Engineer: The target is a thioredoxin domain-containing protein from a eukaryote: MGGCVGKVLLLFDQSRRDEEEKLDYKGGNVHIINSKEIWDQKIAEANRDGKTVVANFSASWCGPCRVIAPIYAEMSKTYPQLMFLTIDVDDLVDFSSSWDIRATPTFFFLKDGQQVDKLVGANKPELEKKVQAIANNS

The starting nanobody, numbered sequentially along its chain, is: QVQLVESGGGLVQAGGSLRLSCAASGSTGSLGLMGWYRQAPGKQRDFLAVIMRIGGAEYADSVKGRFTISRDNAKNTAYLQMNSLKVEDTAVYYCAANTRSRPSVVYWGQGTQVTVSS

The two are predicted to dock like this:
Amino acid sequence: MGGCVGKVLLLFDQSRRDEEEKLDYKGGNVHIINSKEIWDQKIAEANRDGKTVVANFSASWCGPCRVIAPIYAEMSKTYPQLMFLTIDVDDLVDFSSSWDIRATPTFFFLKDGQQVDKLVGANKPELEKKVQAIANNS
Amino acid sequence: QVQLVESGGGLVQAGGSLRLSCAASGSTGSLGLMGWYRQAPGKQRDFLAVIMRIGGAEYADSVKGRFTISRDNAKNTAYLQMNSLKVEDTAVYYCAANTRSRPSVVYWGQGTQVTVSS
Repeated sequence: MGGCVGKVLLLFDQSRRDEEEKLDYKGGNVHIINSKEIWDQKIAEANRDGKTVVANFSASWCGPCRVIAPIYAEMSKTYPQLMFLTIDVDDLVDFSSSWDIRATPTFFFLKDGQQVDKLVGANKPELEKKVQAIANNS
Repeated sequence: QVQLVESGGGLVQAGGSLRLSCAASGSTGSLGLMGWYRQAPGKQRDFLAVIMRIGGAEYADSVKGRFTISRDNAKNTAYLQMNSLKVEDTAVYYCAANTRSRPSVVYWGQGTQVTVSS
């Protein structure tokens, strides 16, 4: 499943749903980042604990983001040696604009504050593969 | 509620350029994506370009390299810079947007005519 830019607007041209959907991270250990201060705290925490960070930049308007959210939450339980973060790009526009994001979701993998990998789009098999690889090296 | 108003359409010779603007008003603090579409007589509405609040953009293959979408979040305005215009670009151009709270609801402008003459 690909990323969310583009054709979302076309999909709703001929049909309509009342939709107050939220990204669902229930049951997992996913940390919601709603400020730069919280980001800095979590990065410092991860560095102190020797944890690699997975940072998911997502958006509420993004169907693939909604599909991957529960999968991401389950991974956060499966890999407690990693720290899982989520950022809504529209809540933190200035912060998010400093990252190389062309579509949502985009996942960054960070070790000691440095990007070590990146995944663009809601590709479940590739996300699982990258998370497993990072978890084995942490 | 969001209202969208396009401007900048008109008559231009082939090879020329136009810049369209789309001003959003109403509940604009909740805007998500903004985009541009066009519709020629007798044809379906075609996707052209879309842009995220953070600036990420995507284009239809037919306009990639000729058209550039941008937005100014402080003004709640999107722009479409159209270069190297062709007669087949003649159409009514529509702005579209959704909101973060109801992303499946798409708001449309009334459209602006672009006519490219040979």

Where does it sit?

Analyst: Its CDR2 and framework meet hydrophobic target residues, including V5, L9, V89, V93 and I101. CDR1 and CDR3 flank the target's W61, and CDR3 reaches acidic D88, D90 and D91. All structures and binding outcomes here are computed, not measured.

Engineer: What about I54F and E58L in CDR2, with S101Y in CDR3? I54 contacts the target's V89, V93, S97 and I101, E58 its V5, and S101 nothing consistently.

Analyst: The variant ranks lower, with no reliable pose. Added bulk may crowd the interface, but no single replacement can be blamed.

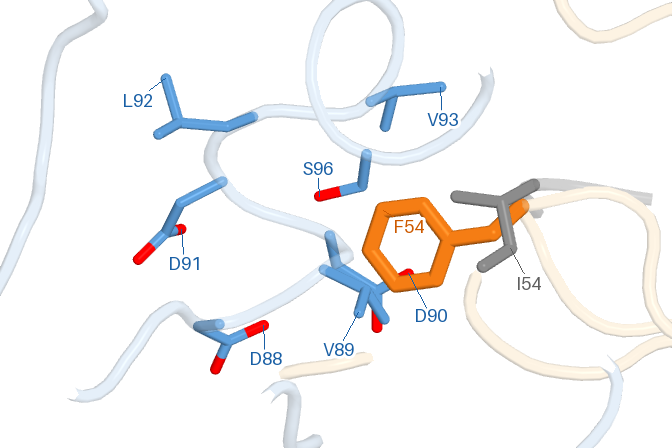
I54F overlaid on the earlier pose near target V89 and V93, with the old side chain gray, the new orange and target residues blue. Each close-up shows one of several predicted models, with close polar atoms joined by dashes; only those that persist from model to model count as bonds in the text.

Engineer: And R53Q, E58D and S104K? In CDR2, R53 forms a salt bridge with target D90 and E58 touches V5; CDR3's S104 grazes target F12.

Analyst: Together they are predicted to improve binding, making this the running best. Q53 hydrogen-bonds to target D90 and reaches V93, while D58 touches V5 and G6. K104 meets target D18, though near positively charged R66. Binder F47 gains target V8, and V50 loses V5. The credit cannot be divided.

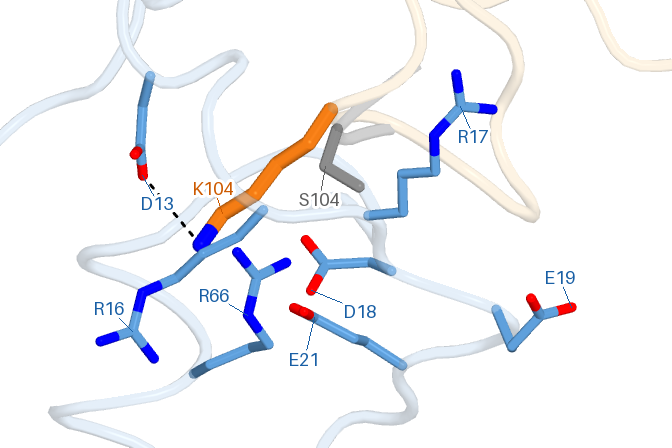
S104K near target D18 and R66.

Engineer: How about G56Y, A57I and S101H? CDR2's G56 and A57 skim target V5, G56 also R102, and S101 brushes E19 through E21.

Analyst: This ranks far lower and lacks a dependable pose. Larger side chains may not fit these margins.

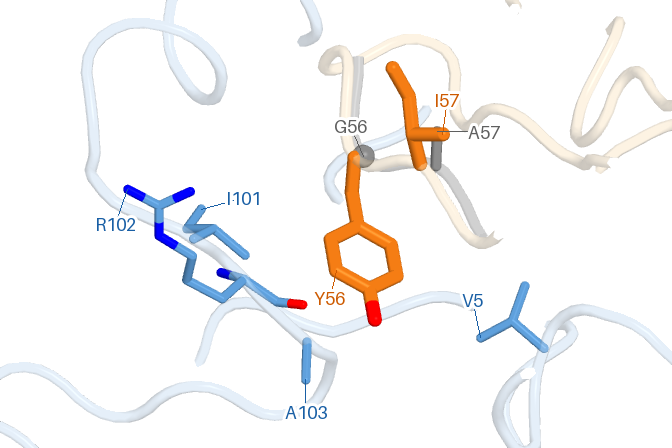
G56Y and A57I near target V5 and R102.

Engineer: What does P103T do? This CDR3 proline rests on target W61.

Analyst: It is predicted to be tolerated, ranking about level, so the running best stands. T103 keeps W61, adds target S60 and hydrogen-bonds to E21, which also pairs with binder K104. The extra contacts bring no evident gain.

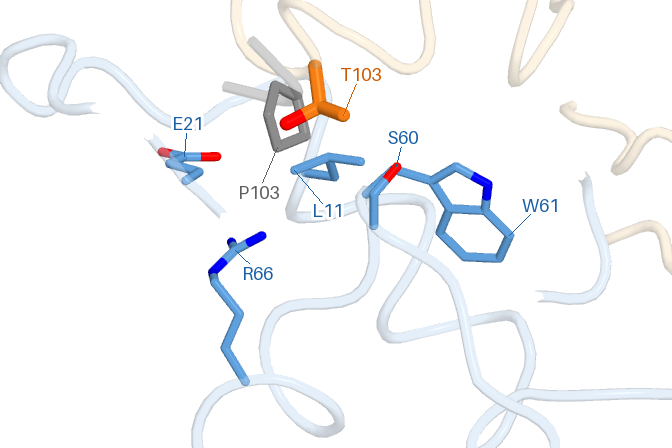
P103T near target E21, S60 and W61.

Engineer: And I54G with P103I? I54 lies against target V89, V93 and I101, and P103 against W61.

Analyst: Predicted binding is much weaker, and the pose is uncertain. Glycine may leave a cavity, though P103I could also contribute.

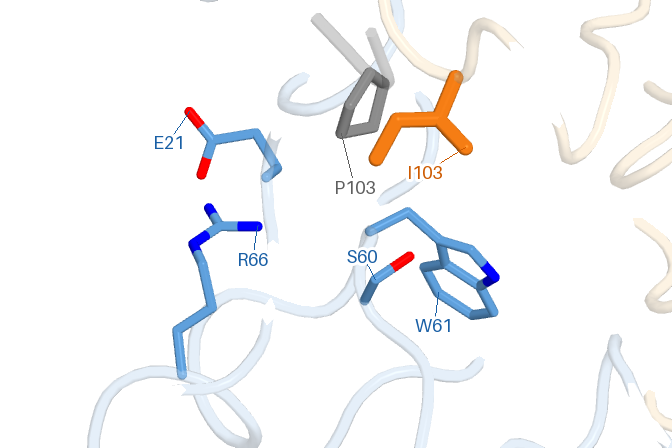
P103I near target S60 and W61.

Engineer: What about I54A alone, at that same hydrophobic patch?

Analyst: It ranks far lower, without a trustworthy pose. A lone methyl probably fills too little space and offers no polar contact in exchange.

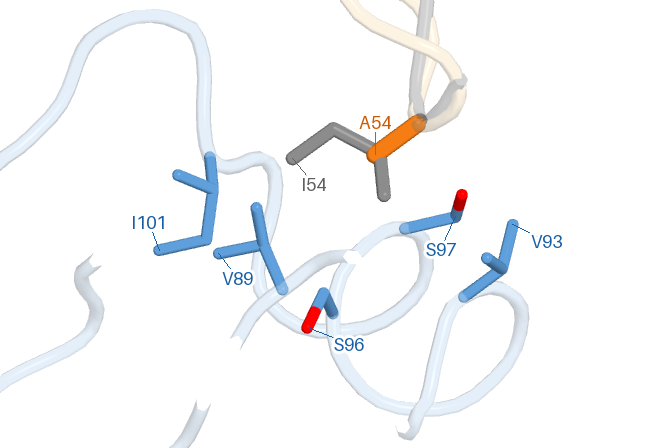
I54A near target V89, V93 and I101.

Engineer: How do V50M, D58M and S101T fare? CDR2's V50 has no stable contact, D58 touches target V5 and G6, and S101 skirts E19 through E21.

Analyst: The set is predicted to be very damaging. No convincing pose emerges, and the contacts do not explain why.

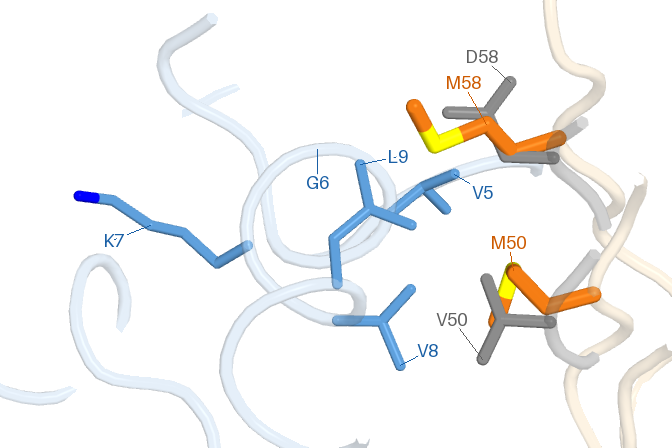
D58M and V50M beside target V5 through L9.

Engineer: And L33A, M52F and G56S? CDR1's L33 contacts target L9 and W61, CDR2's M52 contacts V5 and W61, and G56 grazes V5 and R102.

Analyst: The variant ranks far lower, its placement unresolved. Reshaping two side chains against the tryptophan may spoil their fit.

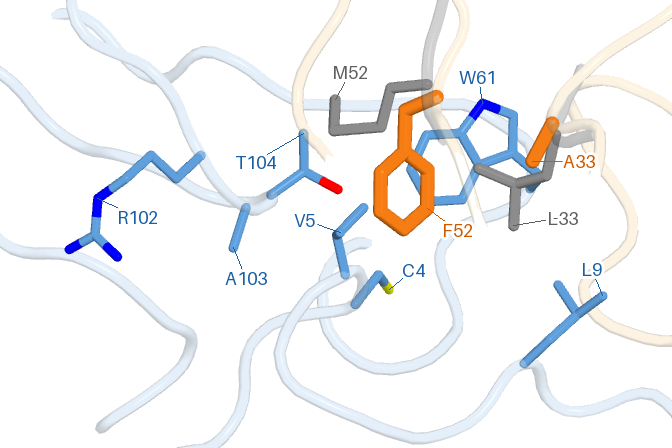
M52F and L33A overlaid on the earlier pose near target V5, L9 and W61.

Engineer: What about Q53P? The glutamine hydrogen-bonds to target D90 and touches V93.

Analyst: It is predicted to impair binding severely, leaving no reliable pose. Proline cannot donate that bond and may distort CDR2.

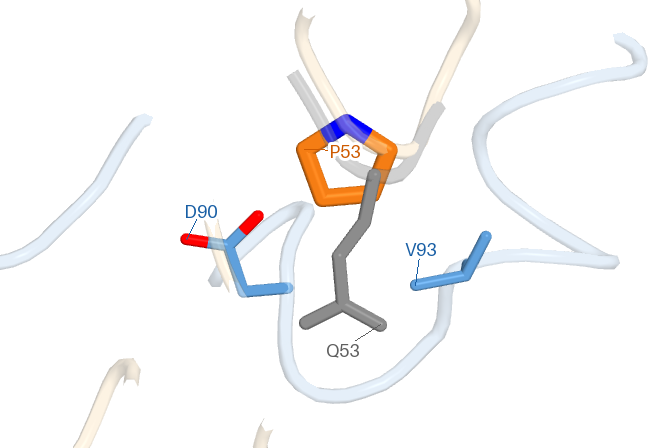
Q53P near target D90 and V93.

Engineer: And L33Y, where leucine meets target L9 and W61?

Analyst: That ranks far lower, with no settled pose. The ring or its hydroxyl may fit poorly.

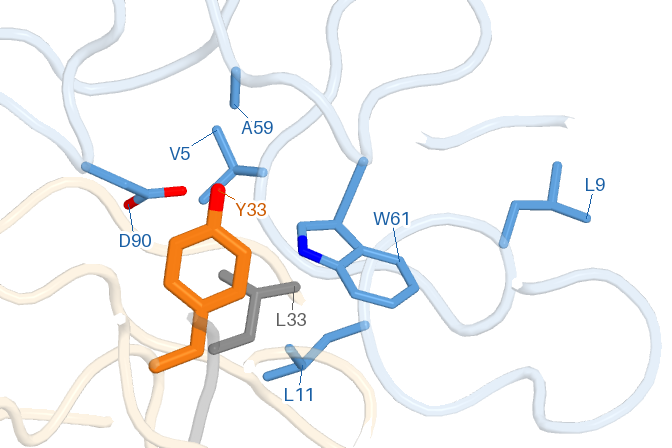
L33Y near target L9 and W61.

Engineer: What about L33F, against the same two target residues?

Analyst: Binding is again predicted to be much weaker, and the pose is doubtful. Phenylalanine has no hydroxyl, so aromatic bulk is the likelier problem.

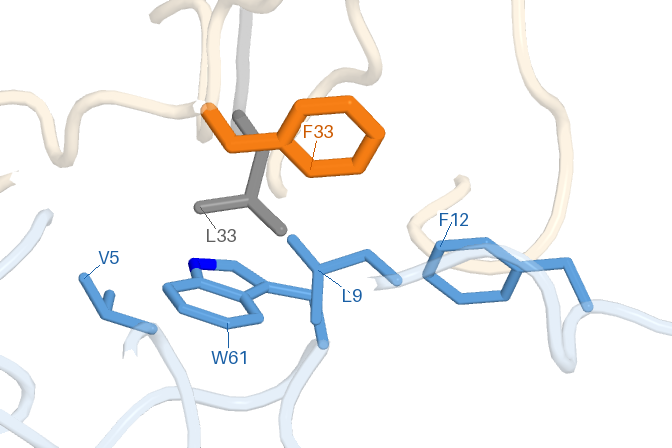
L33F near target L9 and W61.

Engineer: How does G56E fare? The glycine only brushes target V5 and R102.

Analyst: It ranks far lower, with no credible pose, despite the arginine nearby. The loop may need glycine's small size or backbone freedom.

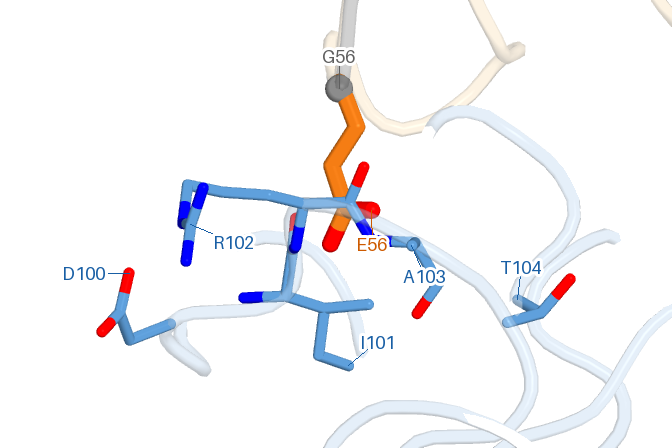
G56E overlaid on the earlier pose near target R102.

Engineer: And L33I with I54S? L33 touches target L9 and W61, and I54 touches V89, V93 and I101.

Analyst: The pair is predicted to be very damaging and cannot be placed reliably. Altered branching at 33 or lost volume at 54 could be responsible.

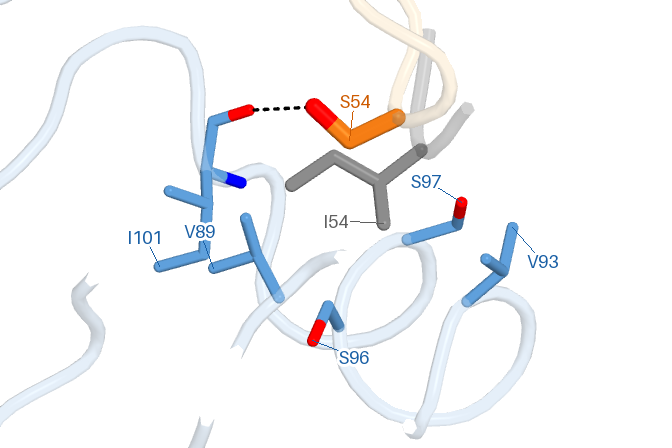
I54S near target V89, V93 and I101.

Engineer: What about I54T, again facing target V89, V93 and I101?

Analyst: It ranks far higher and becomes the running best. T54 contacts target S96 and hydrogen-bonds to the backbone of I101. Binder M52 gains target R102, and P103 gains S60. Threonine probably suits this spot by combining a compact, branched shape with a hydroxyl.

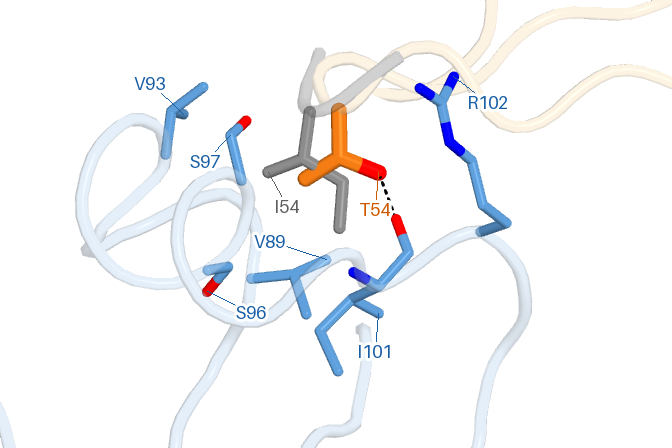
I54T near target S96 and I101.

Engineer: And L33A with D58K? L33 now rests on target W61, while D58 has no persistent contact.

Analyst: The variant is predicted to bind much more weakly, with no dependable pose. Lost packing against W61 is plausible, but so is an effect of the charge reversal.

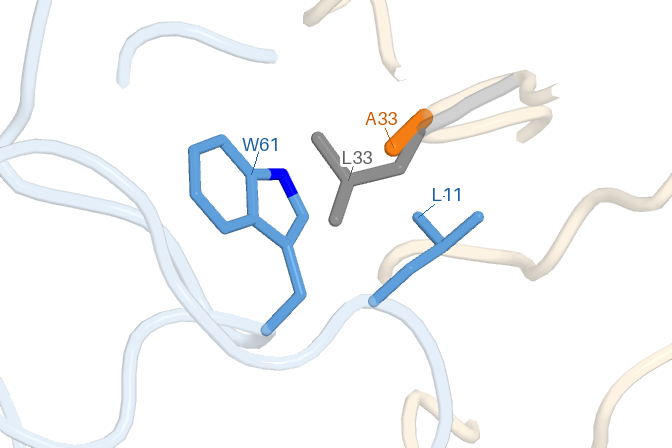
L33A overlaid on the earlier pose near target L11 and W61.

Engineer: What does Q53R do? It restores arginine where glutamine hydrogen-bonds to target D90 and touches V93.

Analyst: It ranks far lower. R53 touches both but forms neither a hydrogen bond nor a salt bridge with D90, and binder T54 loses target S96. Binder K104 no longer sits near target R66, yet that does not compensate. Glutamine's shorter reach seems to suit this version of the loop.

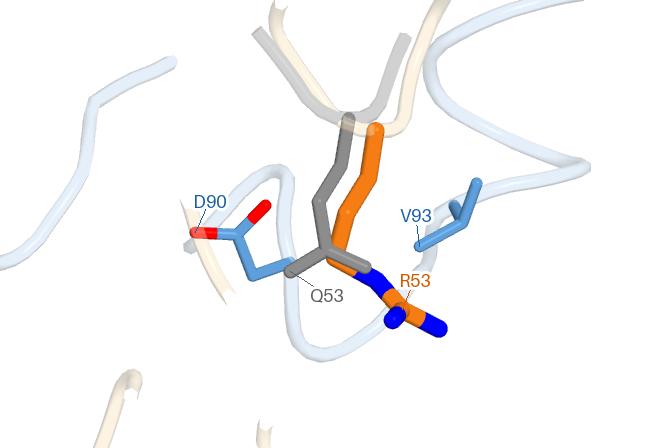
Q53R near target D90 and V93.

Engineer: How about T54V, R100K and K104S? T54 touches target S96 and bonds to I101's backbone. CDR3's R100 forms salt bridges with target D88 and D91, touches D90 and makes a backbone hydrogen bond to S60. K104 pairs with target D13 and E21, near R17 and R66.

Analyst: These are predicted to impair binding greatly. V54 contacts target V89, V93, S96 and I101 but loses the hydrogen bond. K100 keeps the S60 bond and only the D91 salt bridge, while S104 trades its bridges for a hydrogen bond to target D18. The lost polar contacts may together explain the drop.

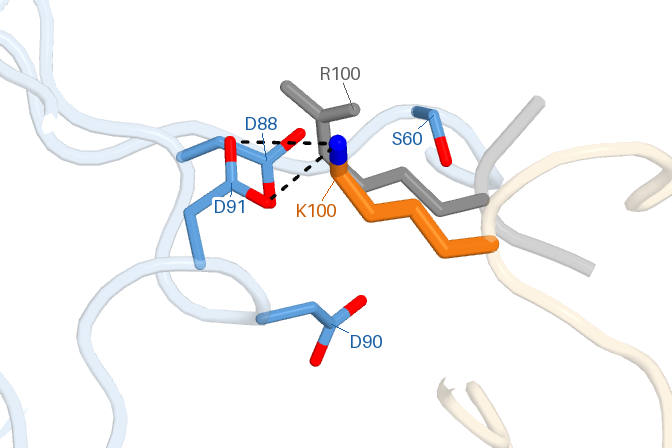
R100K near target S60, D88, D90 and D91.

Engineer: And G32V with R100K? CDR1's G32 grazes target W61 and D90, and R100 engages S60, D88, D90 and D91.

Analyst: This ranks higher and becomes the running best. V32 packs against target W61 and D90, and K100 forms salt bridges with D88 and D91, though the S60 bond goes. Binder Y37 gains target L9, while P103 loses S60. Valine plausibly fills a gap as lysine preserves the charge pairing, but neither replacement is isolated.

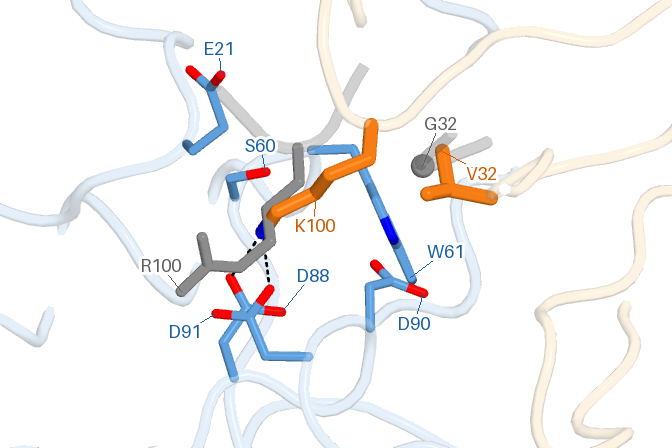
R100K and G32V near target W61, D88, D90 and D91.

Engineer: Which design is best overall?

Analyst: That one, carrying G32V, R53Q, I54T, E58D, R100K and S104K. It ranks far higher than the start and has a confidently predicted interface: QVQLVESGGGLVQAGGSLRLSCAASGSTGSLVLMGWYRQAPGKQRDFLAVIMQTGGADYADSVKGRFTISRDNAKNTAYLQMNSLKVEDTAVYYCAANTKSRPKVVYWGQGTQVTVSS

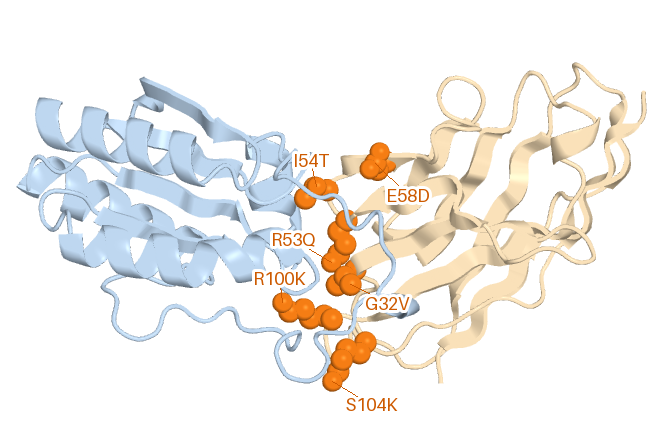
The final complex, with the target pale blue, the binder pale orange and changed side chains as orange spheres.

Engineer: What does this target want from a binder?

Analyst: The predictions favor nonaromatic, hydrophobic side chains around the target's W61, supplied by binder V32, L33 and M52. Binder Y37 covers target L9 and F12, while V50, M52 and D58 meet V5. They also favor precise polar contacts: glutamine at binder 53 for target D90, threonine at 54 for the I101 backbone, and a positive charge at 100 for D88 and D91. Binder G55 adds a backbone hydrogen bond to target R102.

They disfavor aromatics at binder 33, alanine at 54, glutamate in place of G56, and proline or a restored arginine at 53. More contacts, or an opposite charge nearby, do not by themselves improve predicted binding.